The target was the DNA-binding response regulator MtrA from Alphaproteobacteria: MHEDLKRILYLEDVEEIAEIGLMALEDMGAFLVKHCATGQEAIDAFTTFKPQLCLFDVMLPDISGLDVLKAIRAMPEGRNVPVVFMTAKAQSHEQELYRECGAIDVIVKPFNPLRLSDEVKALWAQHNESQNPTALSA

The starting binder was this nanobody, numbered sequentially along its chain: QLQLVESGGGLVQAGGSLRLSCTASGSTYAMGWFRQGPGKEREFVASIDWSDGSTYYADSVKGRFTISRDNAKNTLYLQMNSLKSEDTAVYYCAAAVRIGRGVYTIHWGKGTRVTVSS

Predicted structure:
Amino acid sequence: MHEDLKRILYLEDVEEIAEIGLMALEDMGAFLVKHCATGQEAIDAFTTFKPQLCLFDVMLPDISGLDVLKAIRAMPEGRNVPVVFMTAKAQSHEQELYRECGAIDVIVKPFNPLRLSDEVKALWAQHNESQNPTALSA
Amino acid sequence: QLQLVESGGGLVQAGGSLRLSCTASGSTYAMGWFRQGPGKEREFVASIDWSDGSTYYADSVKGRFTISRDNAKNTLYLQMNSLKSEDTAVYYCAAAVRIGRGVYTIHWGKGTRVTVSS
């Protein structure tokens, strides 16, 4: 039922990290990626790009990734789009807070660029299972 | 410039085994394997984190493939067992080299061809 993951909105303000993330997602993962360097850019791009999954840094120069999530959730188009936070350091209680705020999971930076595409595919698959409880039919 | 030299590819019958090797010309931060089958996009196969040796596998190869490394030789291995025709692909070694805090360069080998006949 669910389509394959293709469109990812990637929010990362540090240029060097973003270049590695883009390589990991586009070149290694074959995703179509919209990269934004600020939270406002991501909010502005959301309805036009129509991402299937959002990959957001928490710490941004203008607003937090949590504020971006909140803005996305206020849009009808963004109500069910999975959001994964990326953070430089997350104690277990911080990671739990991000999930309670509506993120489906957290990736701790520095991420492994060789694994990022597979991690994102796995999270997309997990999200689809939660939207269609096929486990009840198996 | 970091060089990655793959070896071990070849023709094998379904159910058989192959072992791939990838030797890096210098230190790496992490190494892994990707593959590209006929008419398909490149996909992740397996990786290993050098810092703690943690291994990761794509679902399609779990239980059949084992990734390992020899840090003293800068060599990555992929033991491929119970091979299927779907495993036919060019296998690429990839390496991440750390050049700064959270900054890496990514290096690719030329690939080694694995053909699994039914």

Every structure and binding outcome here came from computational prediction rather than measurement.

In the first round, the binder substitutions S47F, D49N and A95R together reduced predicted binding. D49 had hydrogen-bonded to target N112, while S47 had grazed target L114 and R115, and A95 had grazed L114. The variant could not be placed reliably. Two bulky side chains may have crowded L114, but no single substitution could be blamed. The starting design remained the running best.

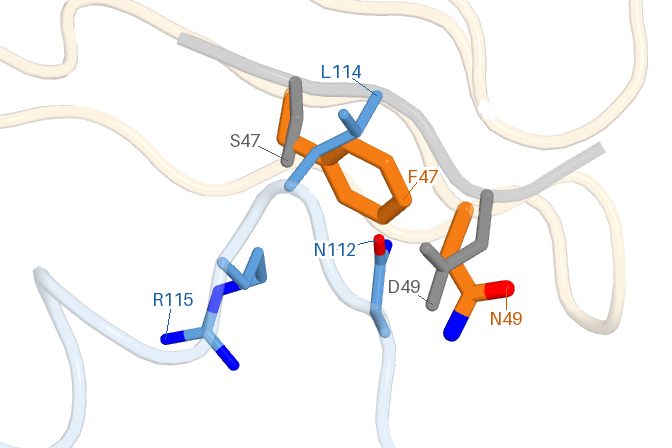
S47F and D49N are laid onto the earlier design's pose, with old side chains gray, new ones orange, and target N112, L114 and R115 blue. Here and below, any dashes link polar atoms that lie close in one sampled model; the discussion ignores those that don't recur across predictions.

Variant A30S behaved as an improved binder in the prediction. The alanine had only brushed target N112 and L114, whereas the serine formed a hydrogen bond to N112. A small hydroxyl group probably suited the polar amide on this target loop without needing much more room. A30S was carried forward.

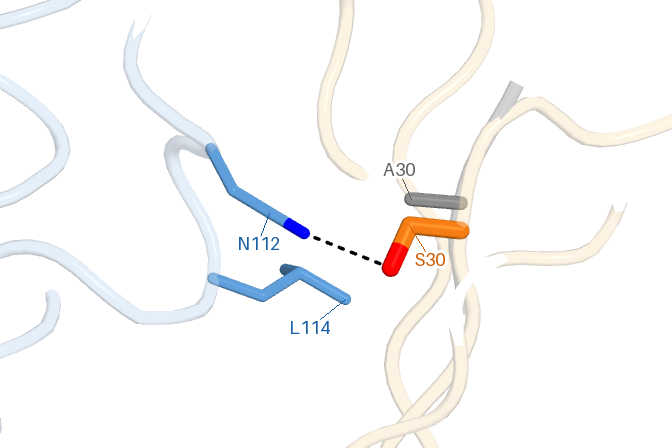
A30S is shown beside target N112 and L114.

The variant with Y29S, S30A and Y104S underperformed the running best by a wide margin in modelled binding. Binder Y29 had made no consistent contact, but S30 had supplied the hydrogen bond to target N112, and Y104 had rested against target I20 and P113. No dependable pose emerged, plausibly because a polar anchor and a hydrophobic contact were removed at once.

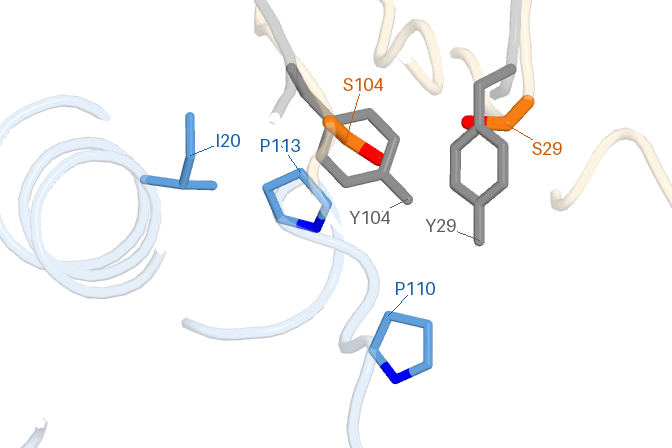
Y104S and Y29S are shown with target I20, P110 and P113.

With V103L, the prediction suggested, the binder might well bind more avidly. Both valine and leucine lay against E16 and I20 on a target helix. The longer leucine may have fitted that surface more closely, although the unchanged partners left the reason open. This became the running best.

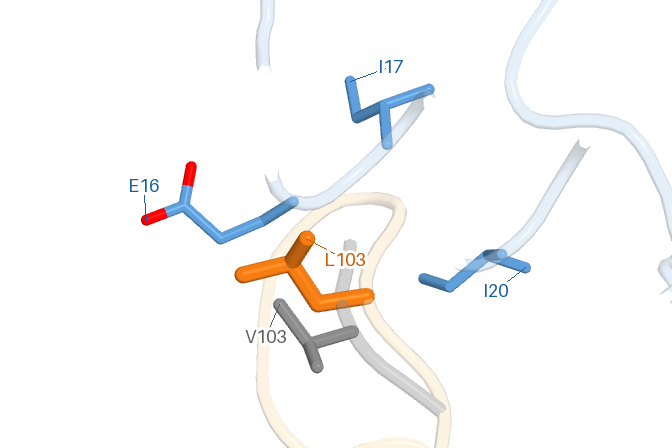
V103L is shown with target E16, I17 and I20.

According to the prediction, T105A made the binder much worse at holding the target. Neither threonine nor alanine touched the target consistently, and binder L103 and Y104 even gained contacts with target I17 and P110, respectively. The contacts did not explain the loss. Perhaps the branched threonine helped shape the binder's own loop, and it was retained.

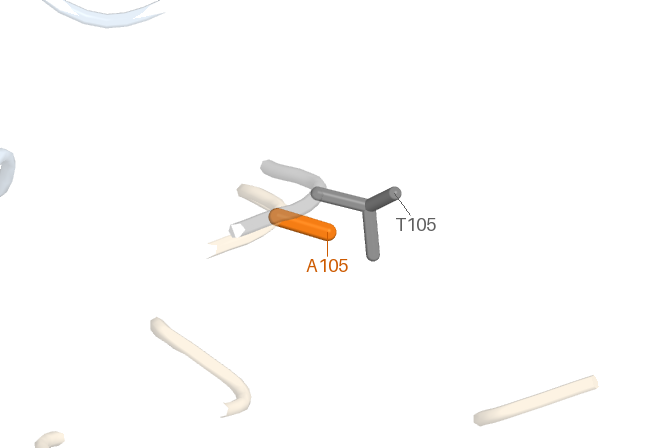
T105A is shown with no target residue close enough to draw.

The next combination, M31E, D49N and L103I, sharply reduced computed binding. M31 had lightly touched target L114, D49 had bonded to target N112, and L103 had leaned on target E16 and I20. The new pose was uncertain. A charge beside a hydrophobic residue may have been costly, though either of the other substitutions could also have contributed.

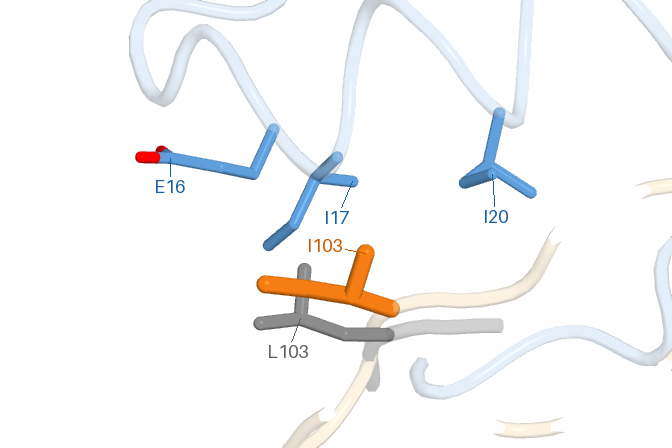
L103I is shown with target E16, I17 and I20.

Variant G102L was modelled as a compromised binder. The glycine had skimmed target I17, I20 and P110, and the leucine settled against I17. Firmer contact there was not enough, possibly because the surrounding binder loop, as it then stood, accommodated the side chain poorly. The running best was unchanged.

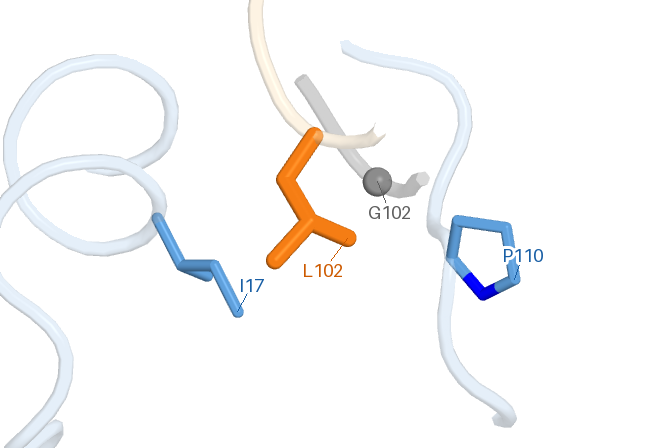
G102L is shown near target I17 and P110.

Predicted binding of the S30A, A96S and R101P variant fell far below that of the running best. S30 had bonded to target N112 and A96 had sat against target P113, while R101 had no regular partner. With no trustworthy pose, the missing hydroxyl at 30, added polarity at 96 and a stiffer backbone at 101 all remained possible causes.

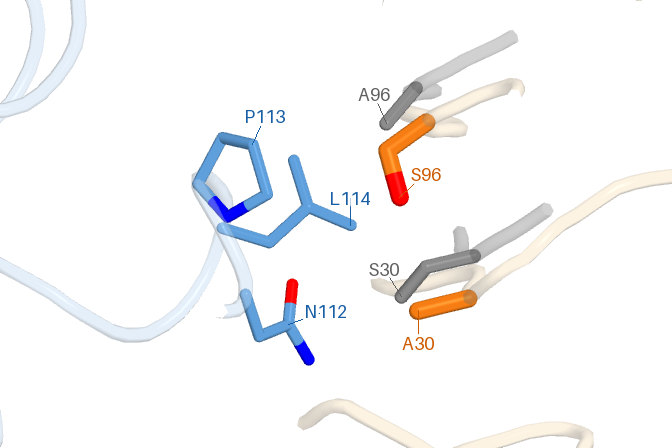
A96S and S30A are shown with target N112, P113 and L114.

With Y56N, the binder was expected to bind much less avidly. The tyrosine had lain against target R115, and this substitution alone left the binder without a convincing pose. An aromatic ring offers a broad face to an arginine, which the short asparagine probably could not replace.

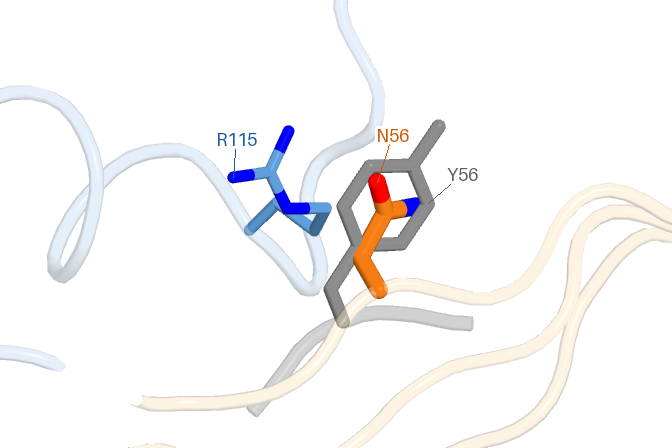
Y56N is shown beside target R115.

By the prediction, Y56E, G102F and L103N left the binder far worse at holding the target. These removed the ring from target R115, put bulk where glycine had skirted target I17, I20 and P110, and gave target E16 and I20 a polar neighbour in place of leucine. Any of them might have hurt, and the complex was too uncertain to say which.

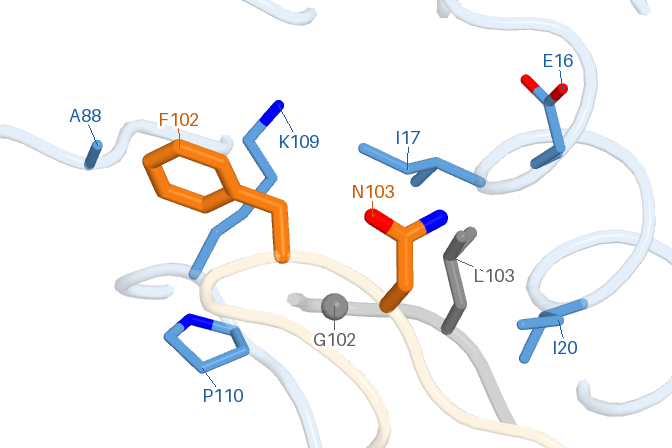
L103N and G102F are shown with target E16, I17, I20, A88, K109 and P110.

In this binder, Y56E alone greatly reduced predicted binding. Glutamate could in principle have paired with target R115, but no reliable pose appeared. Taken with Y56N, this suggested that the tyrosine's packing mattered more than an opposite charge. Y56 stayed.

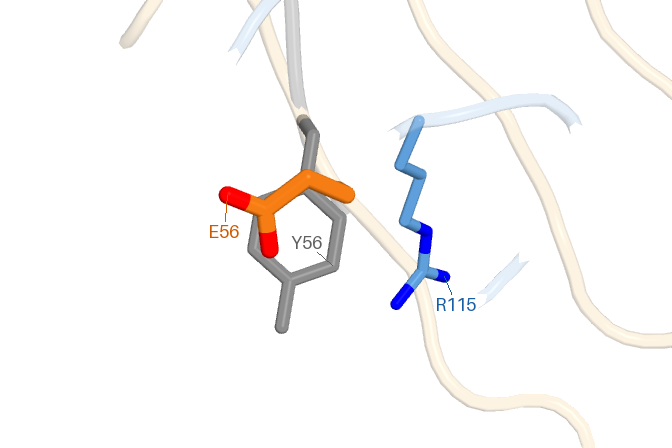
Y56E is shown beside target R115.

The variant carrying Y29Q, Y56W and Y104L behaved as a severely compromised binder in the calculation. In the running best, Y29 had grazed target N112, Y56 had met target R115, and Y104 had covered target P113. The new contacts could not be established. Tryptophan may have fitted poorly despite being aromatic, but the three effects could not be separated.

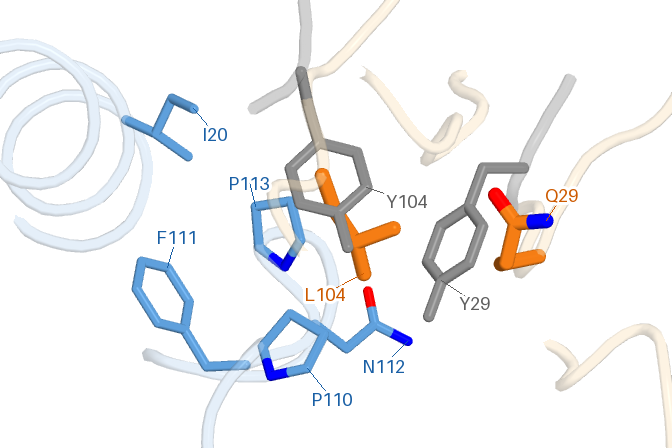
Y104L and Y29Q are shown with target I20 and P110 through P113.

The G102L, Y104L and I106V variant outperformed the running best in predicted binding. Binder L102 now reached target A88 and K109. L104 lay along target P110, N112 and P113, where tyrosine had engaged just P113, and V106 kept target M23 and P113 while trading M28 for L114. Binder L103 also gained target I17, although binder D49 lost its hydrogen bond to N112.

Notice that G102L had been unfavourable alone, and Y104L had been part of a losing combination. The smaller side chains at 104 and 106 may have let the loop settle differently, giving L102 a better site. All three were carried forward, and the credit belonged to the set.

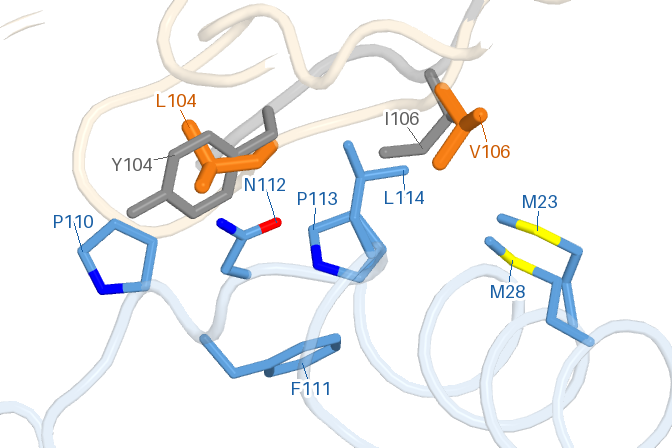
Y104L and I106V are shown with target M23, M28 and P110 through L114.

With R101E, the binder was predicted to bind about as before. Arginine and glutamate each made only glancing contact with target P110, so the charge at this position seemed to matter little. The running best kept R101.

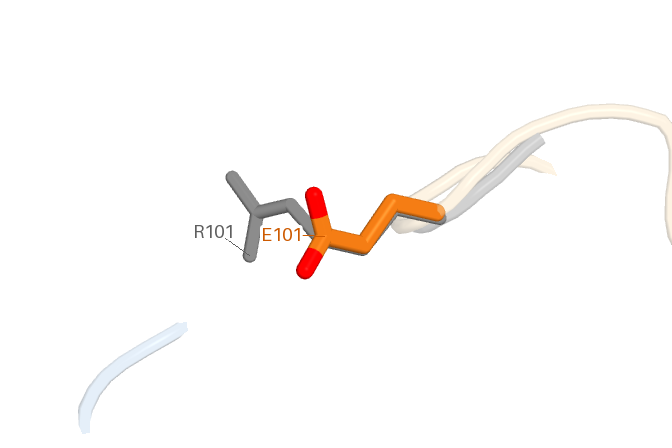
R101E is shown with no target residue near enough to draw.

According to the calculation, M31V, L102W and L103Y made the binder much worse at holding the target. Position 31 still brushed target L114, and Y103 kept the leucine's partners on the target helix. But W102 gave up close packing with target A88 and K109, merely skimming I17, A88 and P110, and binder L104 lost its hold on P110. The larger rings may have unseated the loop.

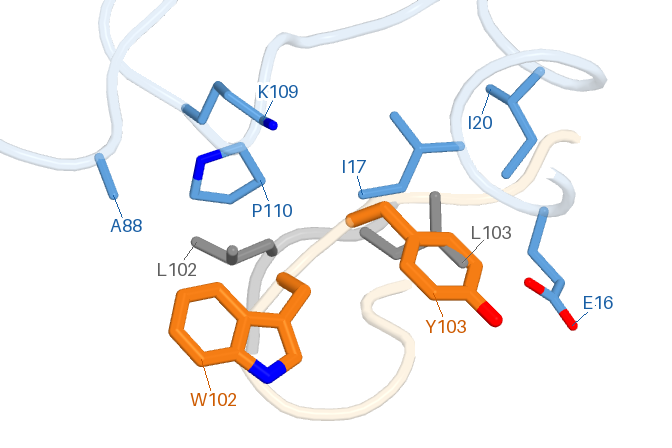
L103Y and L102W are shown with target E16, I17, I20, A88, K109 and P110.

Together, D52S, I99V and G100S boosted predicted binding. Of the old residues, only I99 had even grazed the target, at E16, and none of the new ones made a lasting contact. Binder L102 also lost its packing against target K109. The contacts offered no explanation, though an effect on the binder's loop shapes was conceivable. All three joined the running best.

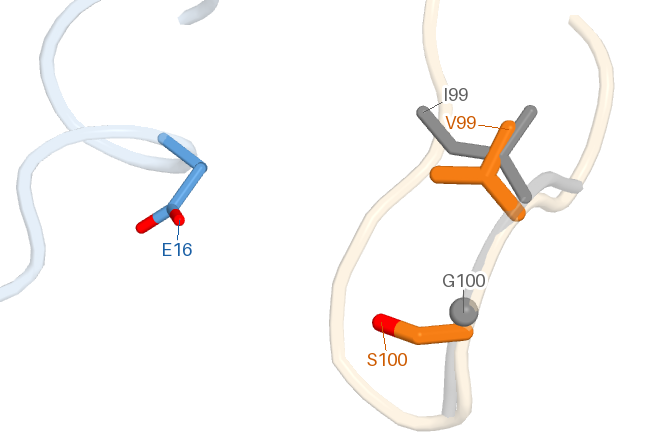
I99V and G100S are shown with target E16.

Variant G32K was predicted to be a badly compromised binder. Where glycine had scarcely met target L114, lysine pressed against it, hydrogen-bonded to its backbone and formed a salt bridge with target D118. However, it also brought a positive charge close to target R115, and binder F34 lost its contact with L114. Repulsion and disturbed packing probably outweighed the new bonds, and the glycine stayed.

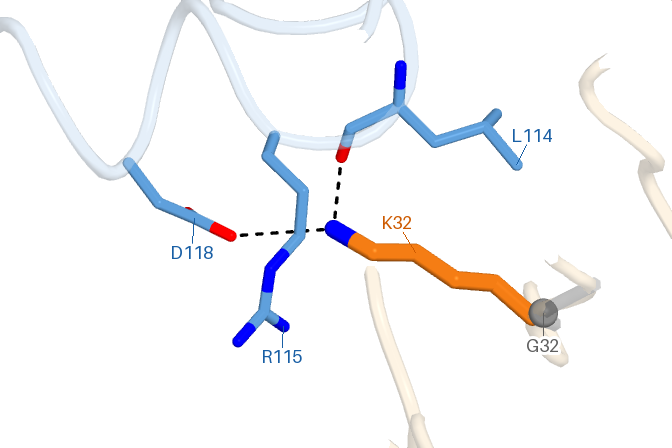
G32K is shown with target L114, R115 and D118.

The Y29A, R98S and L104F variant underperformed the running best in computed binding. Binder Y29 had rested on target N112 and R98 had brushed target P110, and neither replacement held a contact. F104 kept target P110 and P113 but exchanged N112 for F111, while binder L102 lost its packing with target A88. Thinner coverage of N112 and A88 may have been the cost.

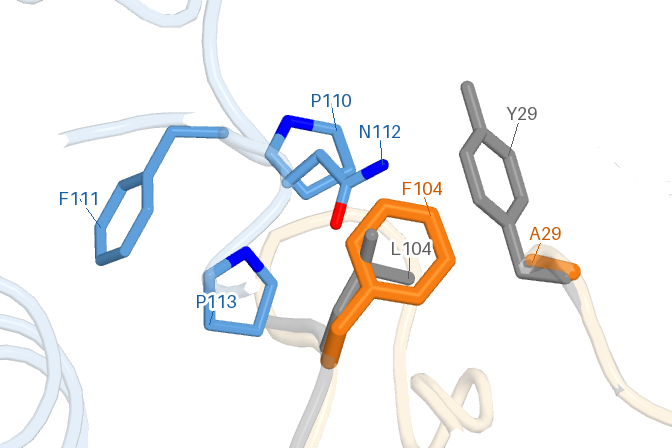
L104F and Y29A are shown with target P110, F111, N112 and P113.

The best design overall came from the sixteenth round and carried A30S, D52S, I99V, G100S, G102L, V103L, Y104L and I106V. Its interface was modelled with confidence, and it was predicted to bind far better than the starting nanobody.

Its sequence was: QLQLVESGGGLVQAGGSLRLSCTASGSTYSMGWFRQGPGKEREFVASIDWSSGSTYYADSVKGRFTISRDNAKNTLYLQMNSLKSEDTAVYYCAAAVRVSRLLLTVHWGKGTRVTVSS

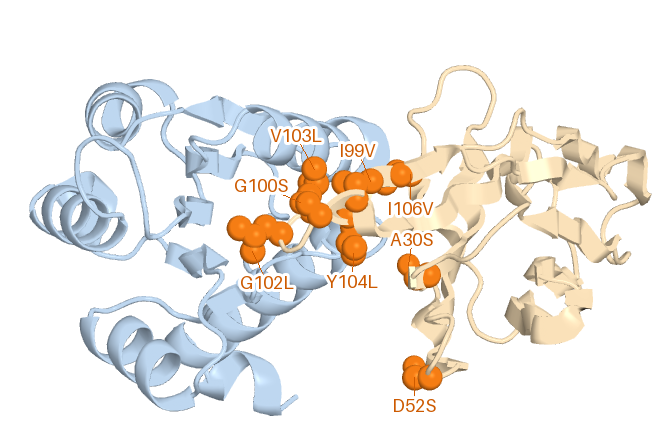
The whole final complex is shown with the target pale blue, the binder pale orange, and side chains that differ from the start as orange spheres.

So what did this target want from a binder? The predictions favoured medium-sized aliphatic side chains over a largely hydrophobic surface. Binder L102 met target A88, L103 covered target E16, I17 and I20, L104 followed target P110, N112 and P113, and V106 joined target M23 to P113 and L114. The choices at 102, 104 and 106 were supported only as a group. Nearby, the small binder A96 fitted against target P113 and L114.

The predictions also favoured a serine at binder position 30 to hydrogen-bond with target N112, with binder Y29 alongside, and a tyrosine at 56 against target R115. Aromatic binder residues completed the interface, with F34 on target M28 and L114, F44 on target D118, and W108 on target M28, although these three were never varied.

They disfavoured asparagine or glutamate at binder position 56, lysine at 32, and alanine in place of T105, even though that threonine had no consistent target contact. Large rings at 102 and 103 also fared poorly, but were tried only in combinations. Throughout, the predictions appeared to reward the fit of whole loops more than the simple addition of contacts.